Mutational Analysis of a Nanobody Designed Against an Anti-Sigma Factor Antagonist

The starting design was a nanobody (VHH), modelled against a largely helical face of an anti-sigma factor antagonist from Planctomycetota. All structures and effects described here were computed, by predicting each complex and evaluating its interface, and none was measured.

Target sequence: MGSLTLTTRTEGNAVILTASGDVDLSGSPLLRQELKKHAGKKIVVDLSAVPYMDSSGLATLVEAMQTSRKGGGQLFLCALGDRVRSIFSIAKLESVFKIVPSVEAALAG

Starting nanobody sequence: QVQLQESGGGLVQAGGSLRLSCAASGSDISDNLMTWYRQAPGKQREWVATMTAGGFTLYASSVEGRFTLSRDNAKNTVYLQMNSLKPEDTAVYYCNLMRGTPFYWGQGTQVTVSS

In silico complex, binder last:
Amino acid sequence: MGSLTLTTRTEGNAVILTASGDVDLSGSPLLRQELKKHAGKKIVVDLSAVPYMDSSGLATLVEAMQTSRKGGGQLFLCALGDRVRSIFSIAKLESVFKIVPSVEAALAG
Amino acid sequence: QVQLQESGGGLVQAGGSLRLSCAASGSDISDNLMTWYRQAPGKQREWVATMTAGGFTLYASSVEGRFTLSRDNAKNTVYLQMNSLKPEDTAVYYCNLMRGTPFYWGQGTQVTVSS
């Protein structure tokens, strides 16, 4: 699959980042940069079009979670495919993140 | 080729402290996701704390404020400083390195906290 692409939109007080492509060593810097721009806000990361994630992607999300915990923001992850969800489960990080089924669910929280 | 060696475990009274070490070879800790897990008898392995390549740290709520991750890149070693230990912290502690998708595990070090 090709390079990661992101689109960003605002809904109310939330920033929706929609990712398409792999969140790996090459794609993670783009995601990190976008998450940093919105530190302190409610961020929803839509992973529905992300077929693959590795340790670089996990690290990026861990960093965003630490920033959220320290800075009063919120981080939601939504629409994880089975392969990506499996990486979170193996790492025992599934309960560490706010993982919900959809953007709509994240906005209601 | 990646190898991890934990050390520093032992028997300690409640309220005491231990520092665990995880020495790595075959990959630089500063390039990887470094995690401590623990497993108490009869329980599933649980996540304790993670340090990213960039030095960001995240802790399980059960240990936040009591445990601190640090690293020494010159020694290629990650440390877990464990303070205010409780009997509930008794477990085998495992160091883990994740590079890409493979996980690399140490053999574990036993921590026993007596009341």

Residues are numbered sequentially along each chain, without an antibody numbering scheme. The nanobody's CDR2 lay along the target helix that runs through A59, V62, E63, Q66 and R69. Its CDR1 met target L58 and A59, and its CDR3 reached target Y52, D54, S55, L58, I90 and A91. Framework residues Y37 and W47 covered target A91, K92, L93 and V96. Each variant was compared with the template, the best design up to that point, initially the starting sequence. All mutations were in the nanobody.

L33->I, in CDR1, was predicted to be strongly deleterious. Leucine had packed against target L58 and A59. Isoleucine kept both contacts and added target S55, but nanobody T101 lost its hold on target Y52 and D54. Isoleucine branches closer to the backbone, and that shape may have disturbed the seating of the neighbouring CDR3.

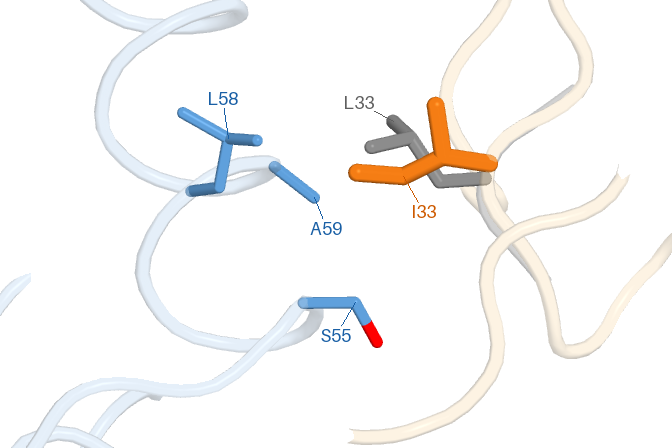
L33->I beside target S55, L58 and A59, with the old side chain in gray, the new one in orange and target residues in blue. Only one of the repeated predictions is pictured each time, with dashes for its possible hydrogen bonds; the discussion ignores those that don't recur across predictions.

With T50->K, in CDR2, computed binding fell sharply. Threonine had made no stable contact, whereas lysine hydrogen-bonded to the backbone of target A91 and leaned on L93. Two backbone hydrogen bonds appeared elsewhere, but nanobody Y37 lost its own bond to A91, and L33 came away from target L58 and A59. The lysine probably displaced useful interactions while bringing a charge into nonpolar surroundings.

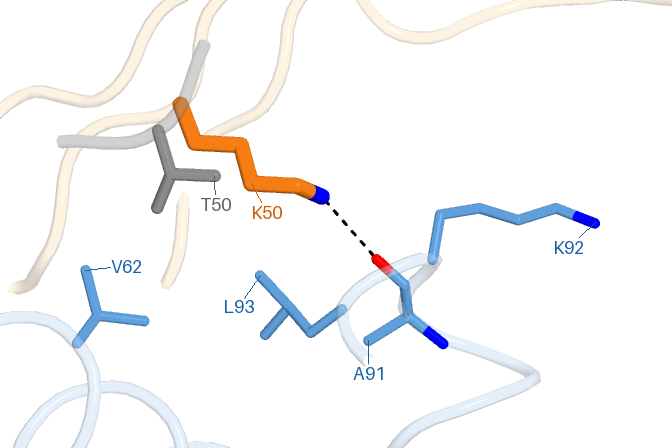
T50->K with target V62, A91, K92 and L93.

T52->R, also in CDR2, made the modelled interaction much weaker. Threonine had fitted against target A59, V62 and E63 and hydrogen-bonded to E63. The arginine could not be placed with confidence, so its contacts are unknown. A site suited to a small hydroxyl-bearing side chain may have had no room for it, despite the nearby negative charge.

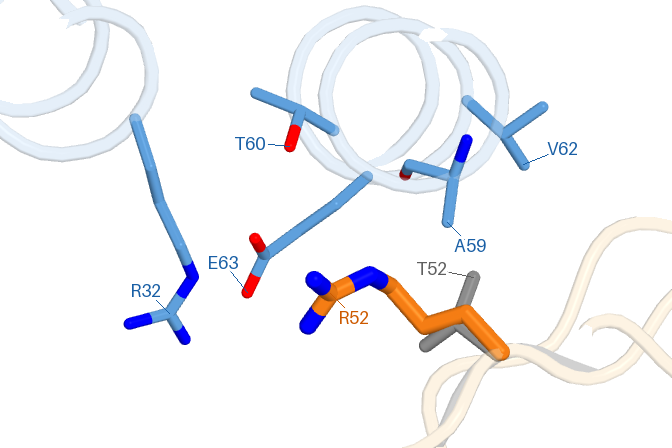
T52->R with target R32, A59, T60, V62 and E63.

The CDR2 pair F56->T and L58->S lowered computed binding. At position 56, threonine retained the contact with target E63 but lost Q66. Nanobody L58 had spanned target V62, M65, Q66 and R69, while serine reached only Q66, to which it hydrogen-bonded. Nanobody T57 also lost its bonds to Q66. Reduced coverage of the helix was a likely cause, although the effects of the two mutations could not be separated.

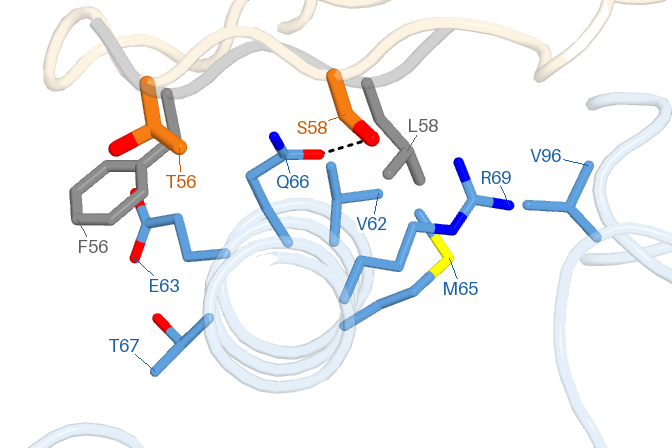
F56->T and L58->S along the target helix bearing V62, E63, M65, Q66 and R69.

G100->D, in CDR3, was predicted to be highly deleterious. The glycine backbone had hydrogen-bonded to target S55. Aspartate lost that bonding and placed a negative charge near target D54, and nanobody T101 separated from target Y52 and D54. Repulsion between the two carboxylates plausibly pushed the loop away.

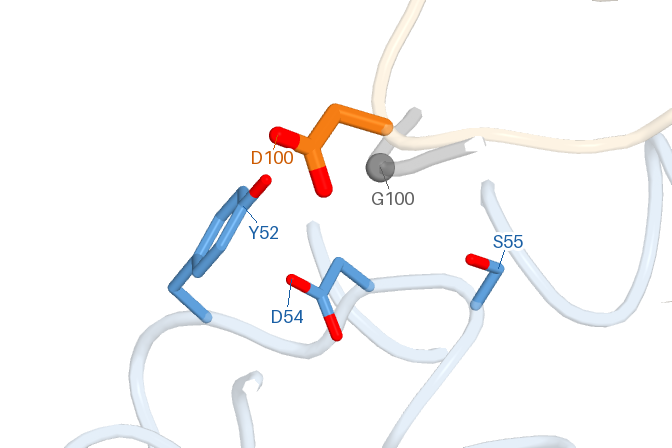
G100->D with target Y52, D54 and S55.

The modelled interaction weakened with R99->F, in CDR3. Both arginine and phenylalanine only grazed target S55, and the one contact lost was a distant hydrogen bond from nanobody T57 to target Q66. The local contacts did not explain the result.

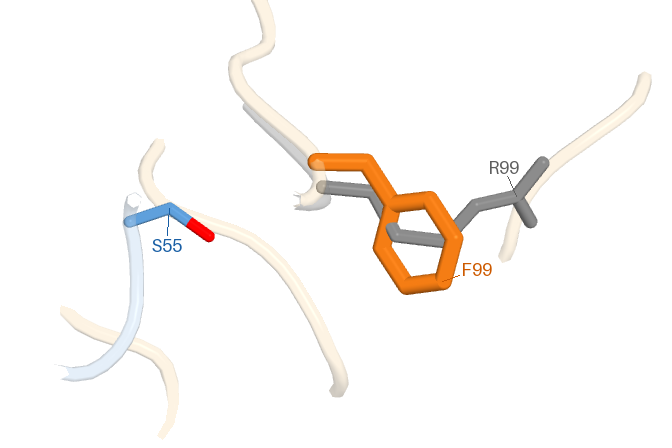
R99->F near target S55.

M98->F, its CDR3 neighbour, sent computed binding far down. Methionine had rested on target S55 and L58. The ring added target D54 and I87, and the backbone of nanobody R99 gained bonding to S55. In CDR2, however, T52 lost its packing and hydrogen bond with target E63, and T57 lost a bond to Q66. The rigid ring may have shifted the whole nanobody, gaining contacts at one end of the interface at the expense of the other.

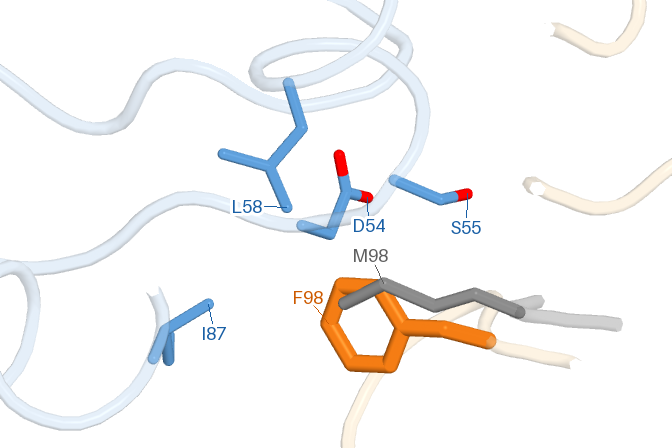
M98->F with target D54, S55, L58 and I87.

Together, I29->V in CDR1 and A53->P in CDR2 were predicted to be beneficial, and this variant became the template. Position 29 had no lasting target contact with either side chain. Proline brushed target A59, which alanine had not, while nanobody T57 lost a hydrogen bond to target Q66. These small changes did not account for the gain. Proline may have stiffened CDR2 in a suitable conformation, but neither mutation was tested alone.

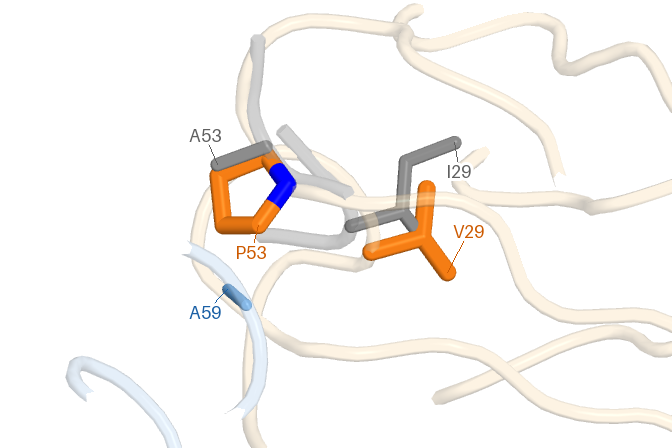
I29->V and A53->P, with target A59.

F56->I, in CDR2, was neutral in the prediction, and the template was retained. Isoleucine lay against target E63 and Q66 as phenylalanine had, suggesting that these contacts did not require an aromatic ring.

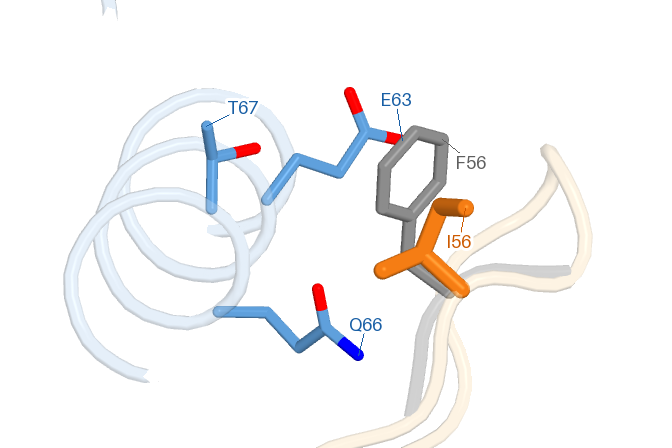
F56->I with target E63, Q66 and T67.

D28->L, in CDR1, left computed binding essentially unchanged and was not carried forward. Neither residue engaged the target, which probably explains why exchanging a charge for a hydrophobic group mattered so little.

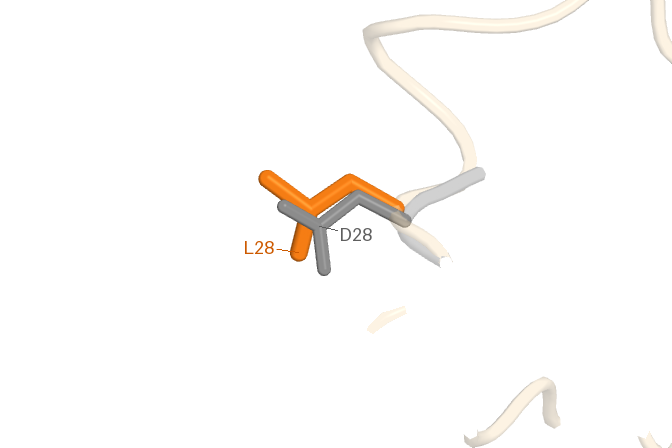
D28->L, with no target residue close enough to be shown.

G54->R, in CDR2, strengthened the modelled interaction and joined the template. Glycine had only just reached target E63. Arginine formed a salt bridge with it and packed against both E63 and target R32, and nanobody T57 regained its hydrogen bond to target Q66. The salt bridge and added packing apparently outweighed the nearby positive charge of R32. Unlike position 52, this site seemed to offer a long side chain room to approach the glutamate.

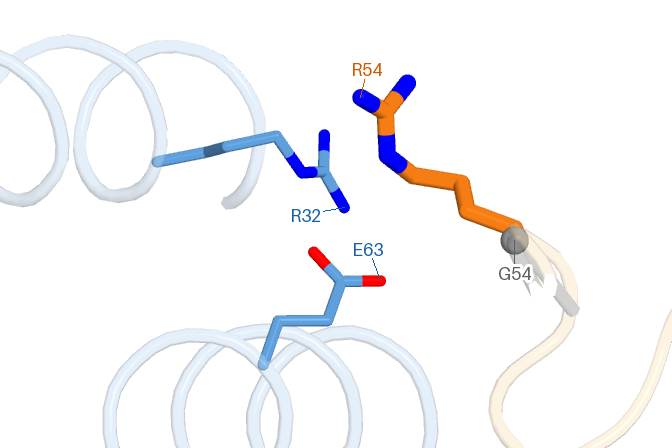
G54->R with target R32 and E63.

Computed binding went up with P102->T, in CDR3, and this mutation was also kept. Neither proline nor threonine made a persistent target contact, so the contacts offered no explanation. Removing the proline ring might have let the loop settle more favorably.

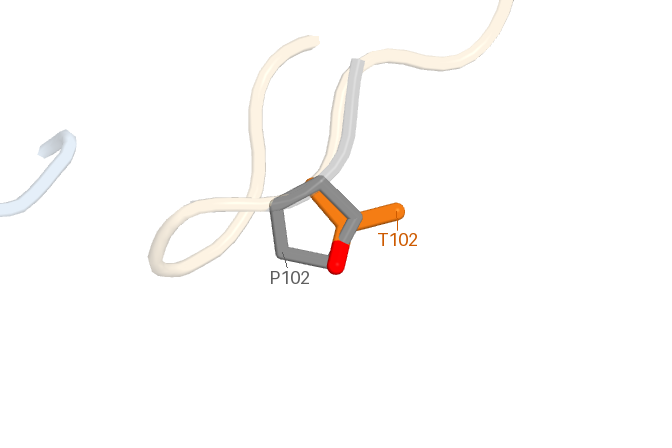
P102->T, with no target residue within drawing distance.

The combination of L33->F in CDR1 and F103->Y in CDR3 was predicted to be deleterious. Phenylalanine at position 33 kept target L58 and A59 and added V62 and L93. Tyrosine preserved the packing on target I90 and A91 and added a hydrogen bond to the backbone of I87. The contacts thus gave no reason for the decline. Crowding or the cost of burying a hydroxyl could have contributed, but neither mutation could be singled out.

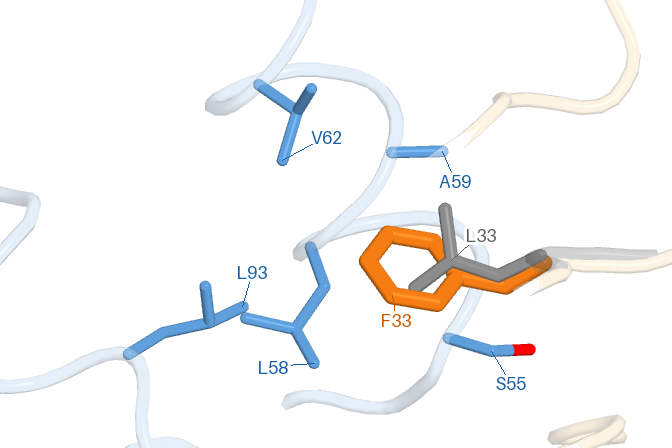
L33->F with target S55, L58, A59, V62 and L93.

F56->N made no appreciable difference to the modelled interaction, and the template stood. Asparagine still touched target E63 and replaced the packing on Q66 with a hydrogen bond. Nanobody T52 lost its contacts with E63, and R54 its packing there, so the new bond may have offset some loosening nearby.

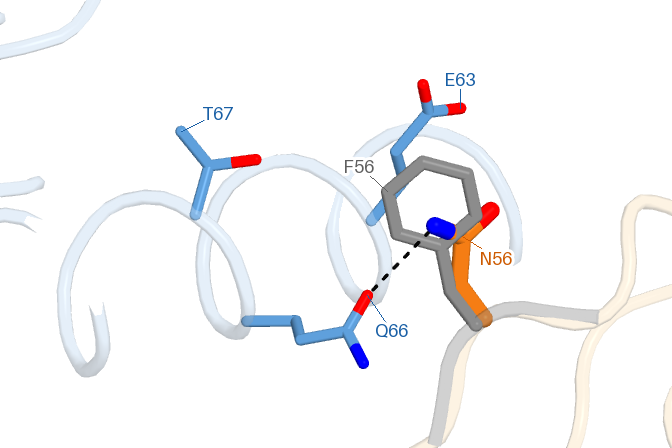
F56->N with target E63, Q66 and T67.

G100->S was predicted to be neutral and was not adopted. Serine preserved the backbone hydrogen bonding to target S55. Glycine was therefore not essential, which supported the inference that aspartate had suffered from its charge, or perhaps its greater size.

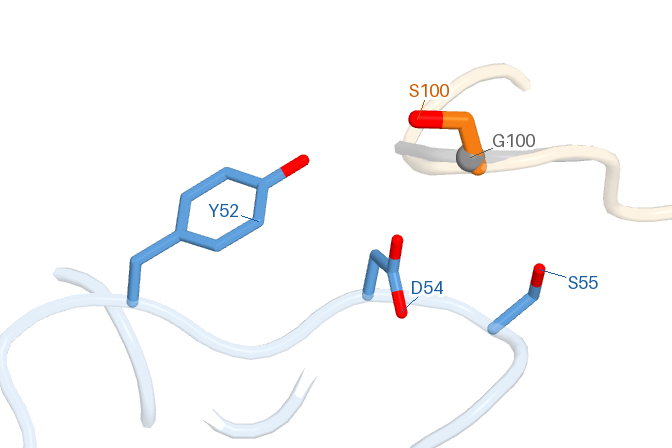
G100->S with target Y52, D54 and S55.

Computed binding held level with F56->Q, so phenylalanine stayed. Like asparagine, glutamine packed on target E63 and hydrogen-bonded to Q66, here without losses elsewhere. The tolerance of position 56 suggested that L58->S had been the costlier half of the earlier pair, although threonine was never tested alone.

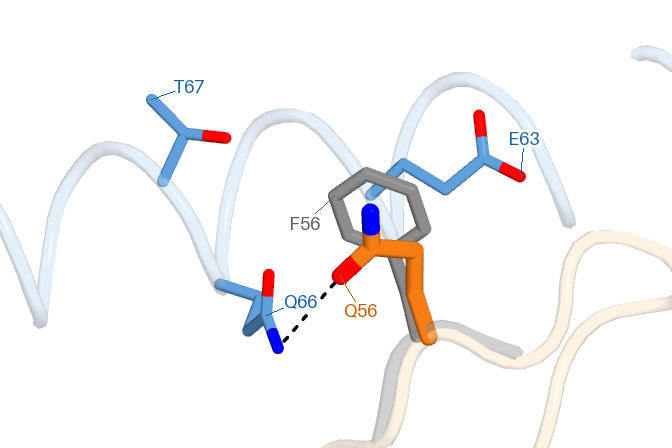
F56->Q with target E63, Q66 and T67.

T101->I, in CDR3, left the modelled interaction about as strong as before and was not retained. In this template, threonine packed on target Y52, D54 and I87, and isoleucine did the same. Their shared branched shape probably mattered more than the hydroxyl.

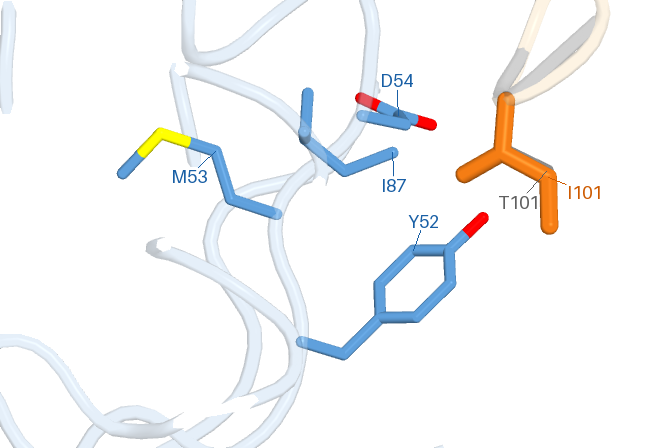
T101->I with target Y52, M53, D54 and I87.

The best design overall carried I29->V, A53->P, G54->R and P102->T. Its interface was modelled with confidence, and its predicted binding was much stronger than that of the starting design.

Final nanobody sequence: QVQLQESGGGLVQAGGSLRLSCAASGSDVSDNLMTWYRQAPGKQREWVATMTPRGFTLYASSVEGRFTLSRDNAKNTVYLQMNSLKPEDTAVYYCNLMRGTTFYWGQGTQVTVSS

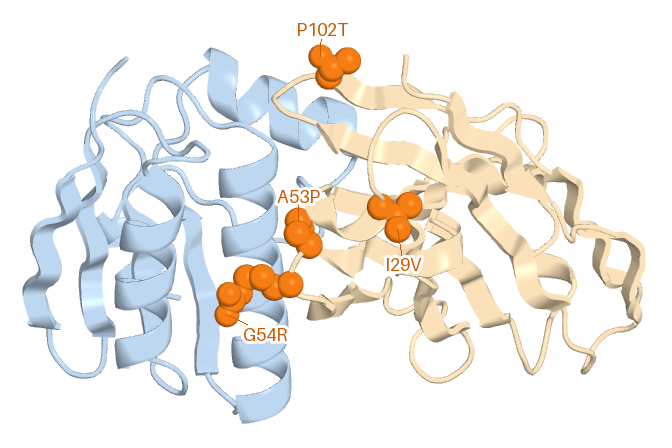
The final complex, with the target in pale blue, the nanobody in pale orange and the side chains that differ from the start as orange spheres.

For this target, the predictions favored a close fit along the central helix: a small polar threonine at nanobody position 52 against target A59, V62 and E63, an arginine at 54 paired with E63, and probably a sizeable hydrophobic residue at 58 across V62, M65, Q66 and R69. Leucine at 33 and flexible methionine at 98 suited the patch around target L58. In CDR3, a small uncharged residue at 100 preserved backbone bonding to target S55, with threonine or isoleucine beside it at 101. Nanobody Y37, W47 and F103 supplied aromatic cover for the target stretch from I90 to V96, though the first two were never varied. Threonine was preferred to proline at 102, valine at 29 and proline at 53 were favored as a pair, and position 56 accepted either polar or hydrophobic residues.

The predictions disfavored a negative charge near target D54, lysine at nanobody position 50, arginine at 52, isoleucine at 33 and phenylalanine at 98 or 99. Extra contacts were an unreliable guide, since several variants that gained them lost others elsewhere and had weaker computed binding.